# An antibody Fv against a Chloroflexota HicA toxin

The site on this HicA-family addiction module toxin from Chloroflexota posed a problem of mixed chemistry. Its strands presented greasy and aromatic side chains among arginines, while an adjoining loop offered a glutamate and polar backbone. A binder had to cover the nonpolar surface without stranding those charges and hydrogen-bonding groups.

Target sequence: MTQKMPSLKPSEIIRALEKAGYRVVRHTGSHAILWKEGITRPIPVPVHPGELKRDLLSKIFKEAGFTEDQFLLFL

Starting Fv: VH: EVQLVESGGGLIQPGGSLRLSCAASGFTFSSKTISWVRQAPGKGLEWVSVINTGGKTYYADSVKGRFTISRDNSKNTLYLQMSSLRAEDTAVYYCARLSPADNSYWGQGTMVTVSS VL: DIQMTQSPFTLSASVGDRVTITCRASQSENIILNWYQQKPGKAPKLLIYATDRLASGVPSRFSGSESGTDFTLTISSLQPEDFATYYCQQFNKAPYTFGQGTKVEIK

Structure prediction before any mutation:
């Protein structure tokens, strides 16, 4: 019943997290580090050409506190 | 202007209990993560505890099981309930609104001395 | 737990010197940290947040940088008011540990 998660570029993932109240607080050259008030750990998002591998995307949105269905609402 | 004002420090015997308070003003208290940080005389800063906006708490191993952090959002007040106090808990205790993403704010501290 | 190893423990310097203080993280995964200045009898004061961003009202002679697991606070030209103790603090996960501090003293 759930929508299929599309393939996403780092910029699309960052935009979705920003809609969810995160903001980029640092770039490390290879990652954008996102944070919002109340979380216990910042979220690193790799920034490279191309789309993220599905395993890594799943790790990112789960670390940000979302189920797949919840994360799709921000796309 | 953000203000954090600690109180409740004093002299206490080992094994005793003490409750510290931190009165906050100048920001929406319920929307911020707040920490306790301590500093023993002549020593460095030691992170003690944090309570997030959802009420989740974390503690340094050195105080876990003996200290309880809490907040009362209706009073804009952070608390640290300390029990089973030891000499090594002697320190200035700071209330702090710490952030990796913008300004951080510290109170002036309250002194706790644990001595026979 | 992430440990922050700060060096040197004590640093003697003269006004006008370029001063560097290093914190090394025990883990190398995208560390974010703050730098604080503390003078005797006072609460710490934020200098740098998010590793390299200058806090409001802090002079531009202060800067932060990183290389791998090494994080550096630099004072480009030391001033009389900069003699103090400096701490780093990591924000990757609780416990949000501090370095042990670097005392900057007059040579």
């Amino acid at each position: 019943m759930t929508q299929k998660m599309p393939s996403l570029k780092p910029s699309e993932i960052i935009r979705a997290l920003e809609k969810a109240g995160y903001r980029v607080v640092r770039h490390t050259g290879s990652h954008a580090i996102l944070w919002k008030e109340g979380i216990t750990r910042p979220i690193p998002v790799p920034v490279h050409p191309g789309e993220l591998k599905r395993d890594l995307l799943s790790k990112i949105f789960k670390e940000a506190g979302f189920t797949e269905d919840q994360f799709l609402l921000f796309l | 202007e953000v203000q954090l004002v600690e109180s409740g420090g004093g002299l206490i015997q080992p094994g005793g209990s003490l409750r510290l308070s931190c009165a906050a003003s100048g920001f929406t208290f319920s929307s911020k993560t707040i920490s306790w940080v301590r500093q023993a005389p002549g020593k460095g800063l030691e992170w003690v505890s944090v309570i997030n906006t959802g009420g989740k708490t974390y503690y340094a191993d050195s105080v876990k099981g003996r200290f309880t952090i809490s907040r009362d959002n209706s009073k804009n007040t952070l608390y640290l309930q300390m029990s089973s106090l030891r000499a090594e808990d002697t320190a200035v205790y700071y209330c702090a609104r710490l952030s990796p993403a913008d300004n951080s704010y510290w109170g002036q501290g309250t002194m706790v001395t644990v001595s026979s | 737990d992430i440990q922050m190893t700060q060096s040197p423990f004590t640093l003697s310097a003269s006004v006008g010197d370029r001063v560097t203080i290093t914190c090394r993280a025990s883990q190398s995964e995208n560390i974010i940290l703050n730098w604080y200045q503390q003078k005797p009898g006072k609460a710490p004061k934020l200098l740098i947040y998010a590793t390299d961003r200058l806090a409001s009202g802090v002079p531009s002679r202060f800067s932060g940088s990183e290389s791998g697991t090494d994080f550096t606070l630099t004072i480009s030209s030391l001033q009389p008011e900069d003699f103090a103790t400096y701490y780093c603090q990591q924000f990757n996960k609780a416990p949000y540990t501090f370095g042990q501090g670097t005392k900057v003293e007059i040579k």

All structures and binding outcomes here were computed rather than measured. H: and L: mark the binder's heavy and light chains, and unprefixed residues belong to the target. Numbering runs sequentially along each chain, not by an antibody scheme. Each mutant was compared with the parent sequence, the best design up to that point.

## The strand face at V25, R26 and W35

The first mutant combined H:S99→T and H:A101→R in CDR-H3, and predicted binding was diminished. The threonine settled against W35, which serine had only grazed. The arginine still lay on V25 and W35, but the backbone hydrogen bond from this position to R23 was gone, as was the bond from H:N52 to G38. A positive charge near R23 may have been unwelcome. Neither mutation was kept.

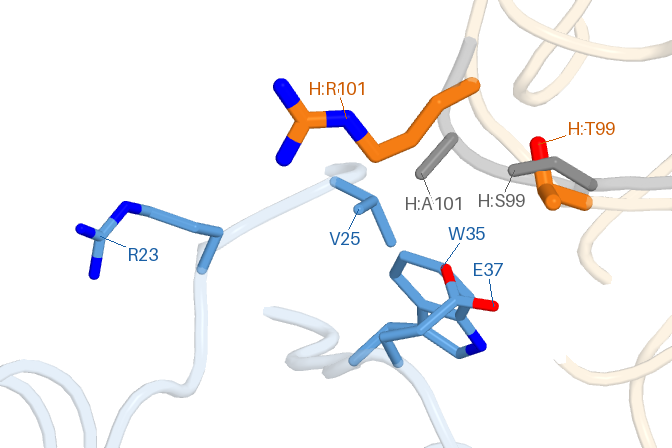
H:A101→R and H:S99→T beside R23, V25, W35 and E37, with old side chains gray, new ones orange and target residues blue. Throughout, dashed lines are the polar contacts of just the one model drawn; only those that persist from model to model count as bonds in the text.

L:T51→G with L:R53→P, both in CDR-L2, was flagged for a predicted loss of affinity. Glycine gave up most of the threonine's packing on R26, and proline lost the arginine's hydrogen bond to the V25 backbone. The L:D52 salt bridge to R26 also disappeared. The pair probably loosened the loop's hold on this strand, and it was dropped.

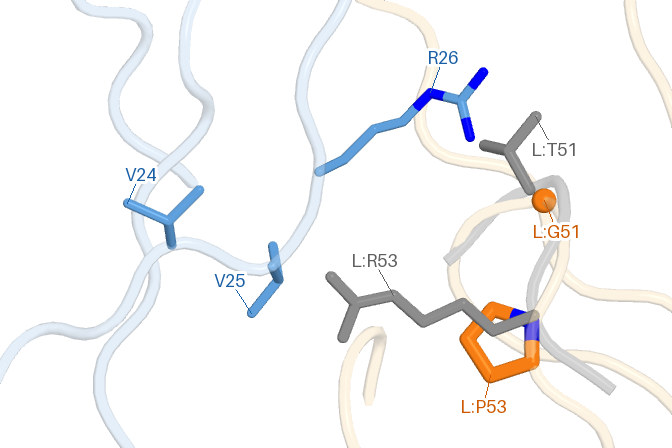
L:R53→P and L:T51→G near V24, V25 and R26.

## The E37–T40 loop and the neighbouring strands

Swapped into the parent sequence, H:T33→D and L:T51→V boosted predicted binding. The CDR-H1 aspartate kept the backbone hydrogen bond to E37, packed against that residue and added a bond to the G38 backbone, despite bringing like charges close together. Valine rested on R26 as threonine had, and L:I31 gained a backbone bond to R26. The L:D52 salt bridge was again lost, so it was evidently dispensable. Both mutations were carried forward, with the credit shared.

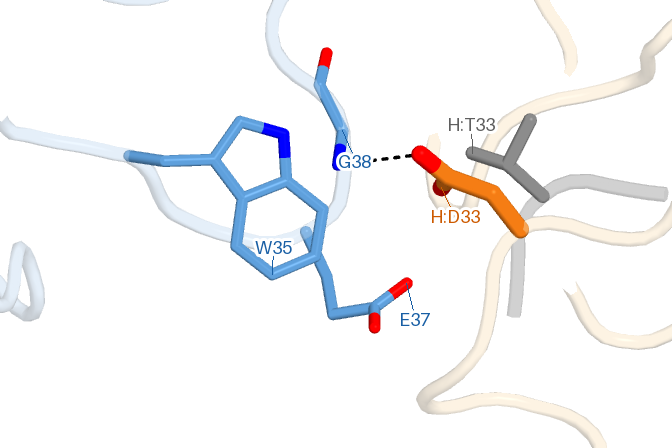
H:T33→D beside W35, E37 and G38.

For H:D33→A with L:K93→Q, computed affinity was lower than for the new parent sequence. Alanine touched G38 but made neither of the aspartate's hydrogen bonds to the loop, and H:N52 lost G38 as well. In CDR-L3, glutamine stayed as remote from T40 and R41 as lysine had been. The lost bonds seemed the likelier cause, and a new H:K32 salt bridge to E37 did not compensate. The mutant was set aside.

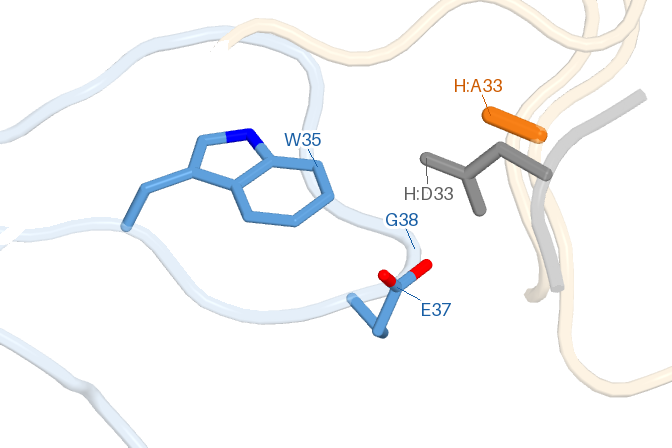
H:D33→A with W35, E37 and G38.

Next came H:T53→K and L:V51→W, which sharply diminished predicted binding. The CDR-H2 threonine had sat at the fringe of E37 and G38, and the valine against R26. The mutant could not be placed reliably on the target, leaving no new contacts to read. An indole may have been too large beside R26, but the lysine could not be cleared. Neither was retained.

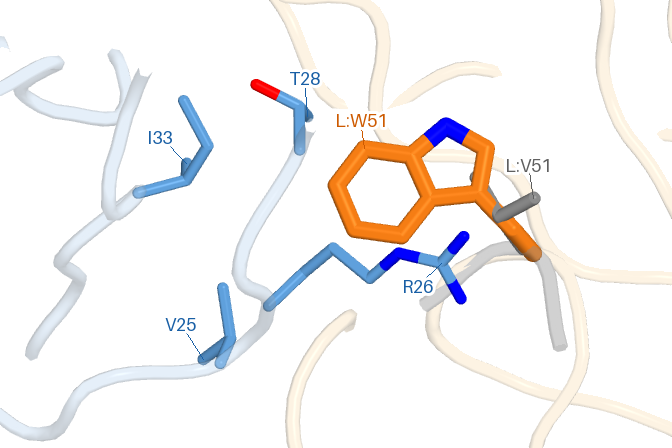
L:V51→W near V25, R26, T28 and I33.

H:K32→Y with H:A101→W raised a flag for a large predicted affinity loss. In the parent sequence, the lysine had leaned on E37 and the alanine on V25 and W35. No dependable complex emerged with the aromatic replacements. Crowding where alanine had fitted against the strands was plausible but unproven, and the pair was discarded.

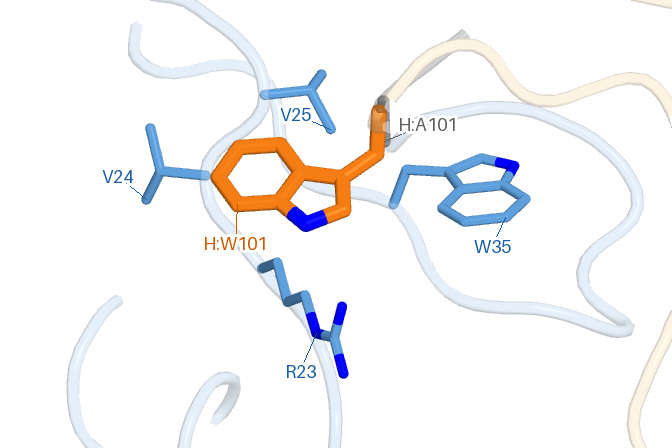
H:A101→W against R23, V24, V25 and W35.

Introduced alone, L:Y96→R in CDR-L3 boosted modelled binding. Tyrosine had hydrogen-bonded to the T40 backbone, whereas arginine bonded to that of I39. A flexible guanidinium is a good donor for backbone carbonyls, which may explain the gain. It came even though L:K93 now sat near the like charge of R41. The mutation joined the parent sequence.

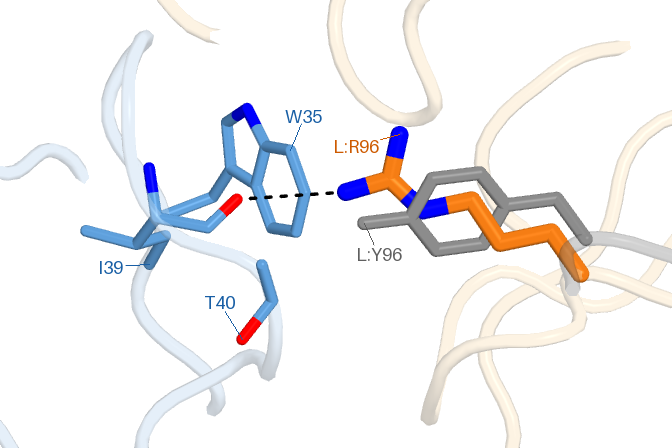
L:Y96→R beside W35, I39 and T40.

The mutant carrying H:K32→Y and L:V51→T had lower predicted affinity. Tyrosine packed on E37 as lysine had, but threonine hardly reached R26. H:A101 slipped off V25 and L:N30 off H31 and I33, which apparently outweighed gains such as an H:S99 bond to E37. Neither mutation was kept. Because H:Y32 allowed a defined complex here, H:W101 became the stronger suspect in the earlier pairing.

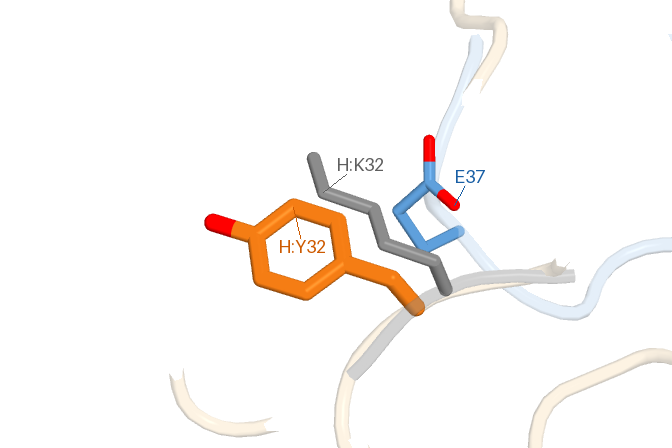
H:K32→Y next to E37.

## The H31–I33 edge and the surface around W35

H:D33→Y was examined together with L:N30→L, and predicted binding was greatly diminished. The aspartate had bonded to E37 and G38, while the CDR-L1 asparagine had bonded to T28 and lain on H31 and I33. The mutant had no trustworthy binding mode. Replacing small polar residues with more hydrophobic ones may have disturbed both patches at once. The parent sequence stood.

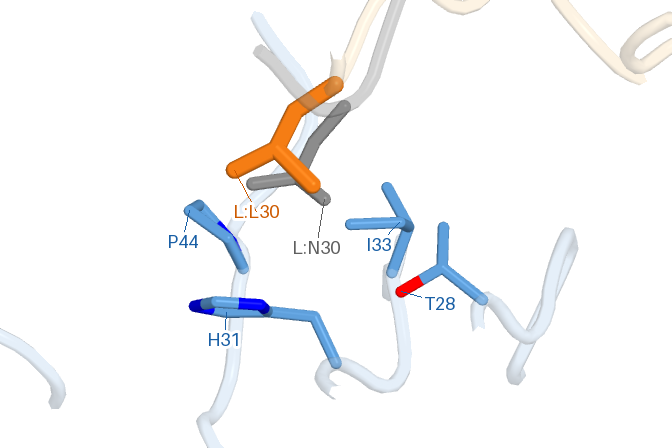
L:N30→L near T28, H31, I33 and P44.

H:P100→Y with L:N30→Y was flagged for a steep fall in computed affinity. Proline had packed on W35, and its ring would also have restrained CDR-H3. Tyrosine at L:30 put a large ring where asparagine had met T28, H31 and I33. The modelling did not settle on a complex, so neither mutation could be blamed alone, and both were dropped.

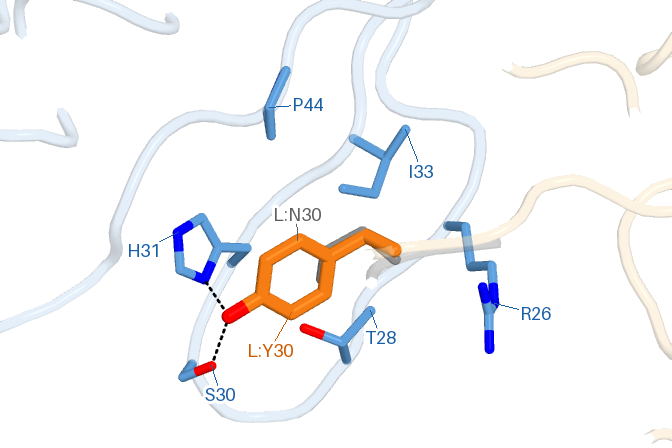
L:N30→Y among R26, T28, S30, H31, I33 and P44.

Placed in the parent sequence, H:A101→L left predicted binding about the same. Alanine had contacted V25, and leucine extended this to R23 and W35, while L:I32 and L:A50 also closed on V25. The position thus accepted a medium aliphatic side chain, but the contacts did not explain why broader packing earned nothing. Alanine was retained.

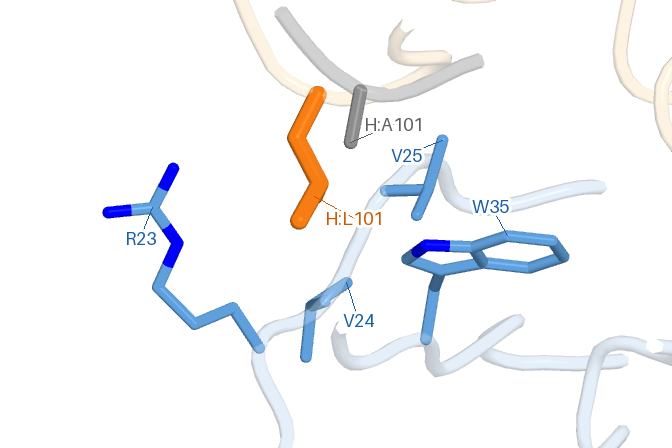
H:A101→L against R23, V24, V25 and W35.

With L:A50→W and L:F91→Y, modelled affinity was far lower. Alanine had only brushed V25 and R26, and phenylalanine had done the same at W35, T40 and P42. The enlarged residues yielded no credible placement on the target. Sparse contact perhaps did not mean there was room for an indole or an extra hydroxyl. The mutant was not pursued.

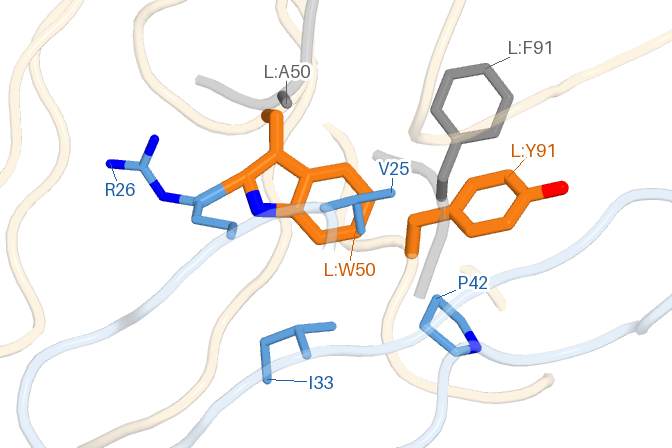
L:A50→W and L:F91→Y near V25, R26, I33 and P42.

L:N30→D was examined alone, and predicted binding was essentially unaffected. Aspartate kept the hydrogen bond to T28 and the packing on H31 and I33, and added some packing on T28. Since the two side chains have nearly the same shape, size and hydrogen bonding seemed to matter more here than charge. Asparagine stayed.

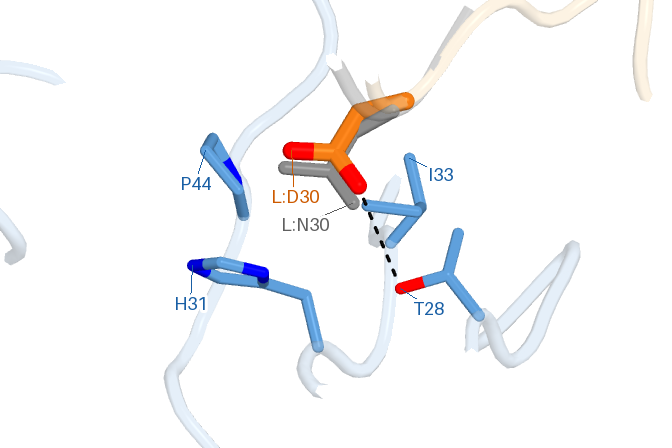
L:N30→D with T28, H31, I33 and P44.

## The loop from G38 to T40

H:N52→L with H:Y58→L, both in CDR-H2, was flagged for a predicted affinity gain. H:L52 still packed on G38 but gave up the asparagine's backbone hydrogen bond, and H:L58 took over from tyrosine on T40. H:K56 also came to rest on T40, and L:F91 on W35. Aliphatic side chains may have fitted the loop more snugly, although neither was tested separately. Both entered the parent sequence.

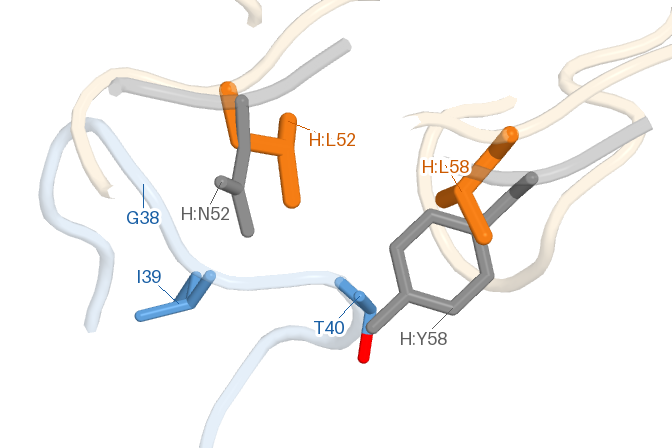
H:N52→L and H:Y58→L along G38, I39 and T40.

Swapped in together, H:D33→R and L:R96→V severely impaired predicted binding. H:R33 kept the backbone bond to E37 and reached W35 and the I39 backbone, but lost G38. Valine made no lasting contact where L:R96 had engaged those same W35 and I39 partners, and the CDR-H2 leucines came off G38 and T40. The hold on the loop appeared to unravel, and neither mutation was kept.

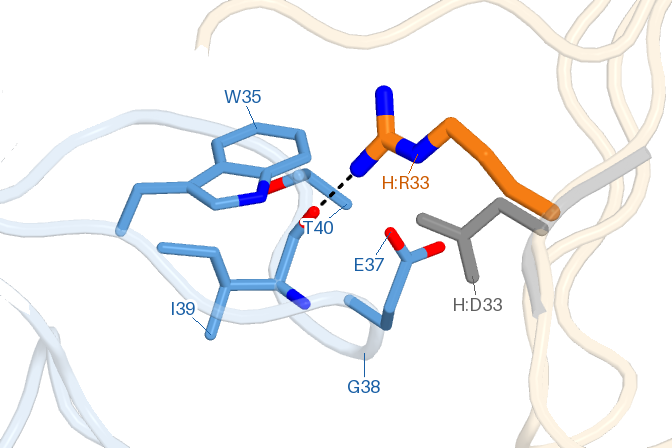
H:D33→R near W35, E37, G38, I39 and T40.

For H:D33→R alone, computed affinity was again far below the parent sequence, so this mutation sufficed for a large loss. The arginine packed on W35 and bonded to the E37 and I39 backbone, but formed no salt bridge with E37 and missed G38. L:R96 switched from I39 to T40, H:K32 left E37, and L:F91 left W35. The two binder arginines probably competed for the same stretch of backbone. Aspartate was retained.

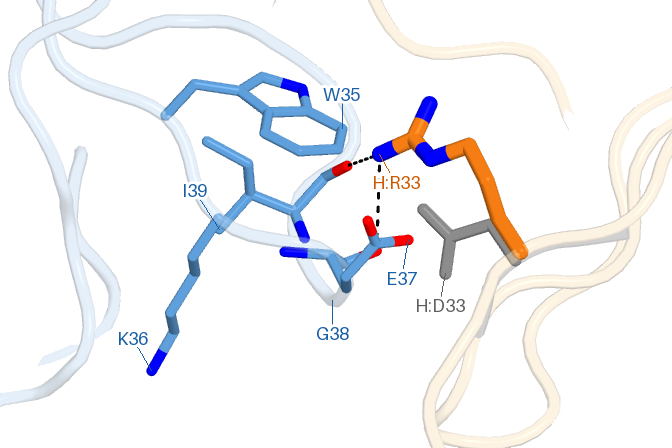
H:D33→R beside W35, K36, E37, G38 and I39.

## The strand from V24 to H27

L:A50→Y was examined with L:V51→Q, and predicted binding was diminished. Unlike alanine, tyrosine packed on V24 and V25 and bonded to the V24 backbone. Glutamine kept valine's contact with R26 and added bonds to the V25 and H27 backbone. However, H:A101 lost both V25 and W35, suggesting that the CDR-L2 gains came at the expense of CDR-H3. The pair was not adopted.

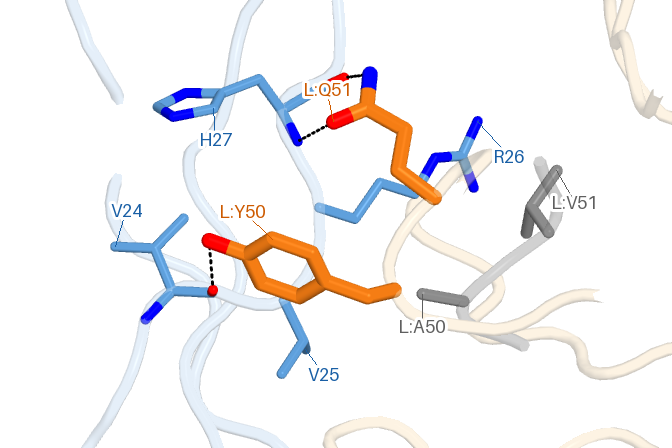
L:A50→Y and L:V51→Q along V24, V25, R26 and H27.

## What the site asks of a binder

The best design carried H:T33→D, H:N52→L, H:Y58→L, L:T51→V and L:Y96→R. It was predicted to bind far better than the starting Fv, with a confidently modelled interface.

Final Fv: VH: EVQLVESGGGLIQPGGSLRLSCAASGFTFSSKDISWVRQAPGKGLEWVSVILTGGKTLYADSVKGRFTISRDNSKNTLYLQMSSLRAEDTAVYYCARLSPADNSYWGQGTMVTVSS VL: DIQMTQSPFTLSASVGDRVTITCRASQSENIILNWYQQKPGKAPKLLIYAVDRLASGVPSRFSGSESGTDFTLTISSLQPEDFATYYCQQFNKAPRTFGQGTKVEIK

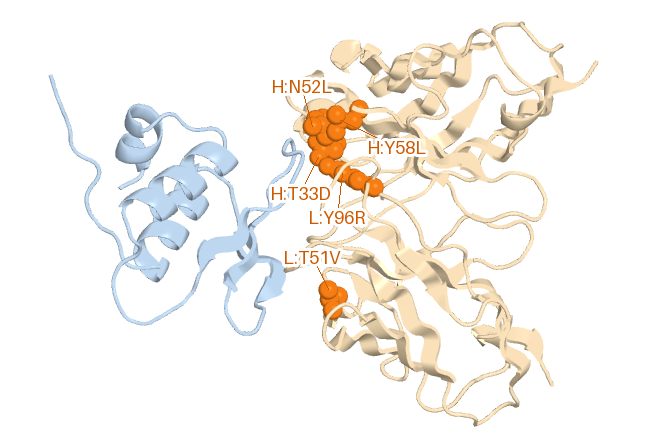
The whole final complex, with the target pale blue, the binder pale orange and side chains that differ from the start as orange spheres.

Along the E37–T40 loop, the predictions favored backbone hydrogen bonds surrounded by aliphatic packing. H:33 did best as a short aspartate bonding to E37 and G38, and L:96 as an arginine reaching I39 and lying on W35. Leucines at H:52 and H:58 covered G38 and T40, supported by H:K32 and H:T53 on E37 and H:K56 on T40.

On the strands, they favored compact nonpolar residues: H:P100 on W35, alanine or leucine at H:101 over V25 and W35, and L:V51 on R26. L:F91 added cover on W35 and L:I32 on I33 and P42, while the L:I31 backbone and a salt bridge from framework L:E66 held R26. At the H31–I33 edge, L:30 was served equally by asparagine or aspartate.

The clearest thing to avoid was arginine at H:33, however attractive a positive charge near E37 might look. Large aromatics at H:33, H:100, H:101, L:30, L:50 and L:51 also accompanied predicted losses, though always alongside another mutation. Added contacts were no guarantee of better predicted binding, particularly when existing ones on V25, W35 or the loop were lost.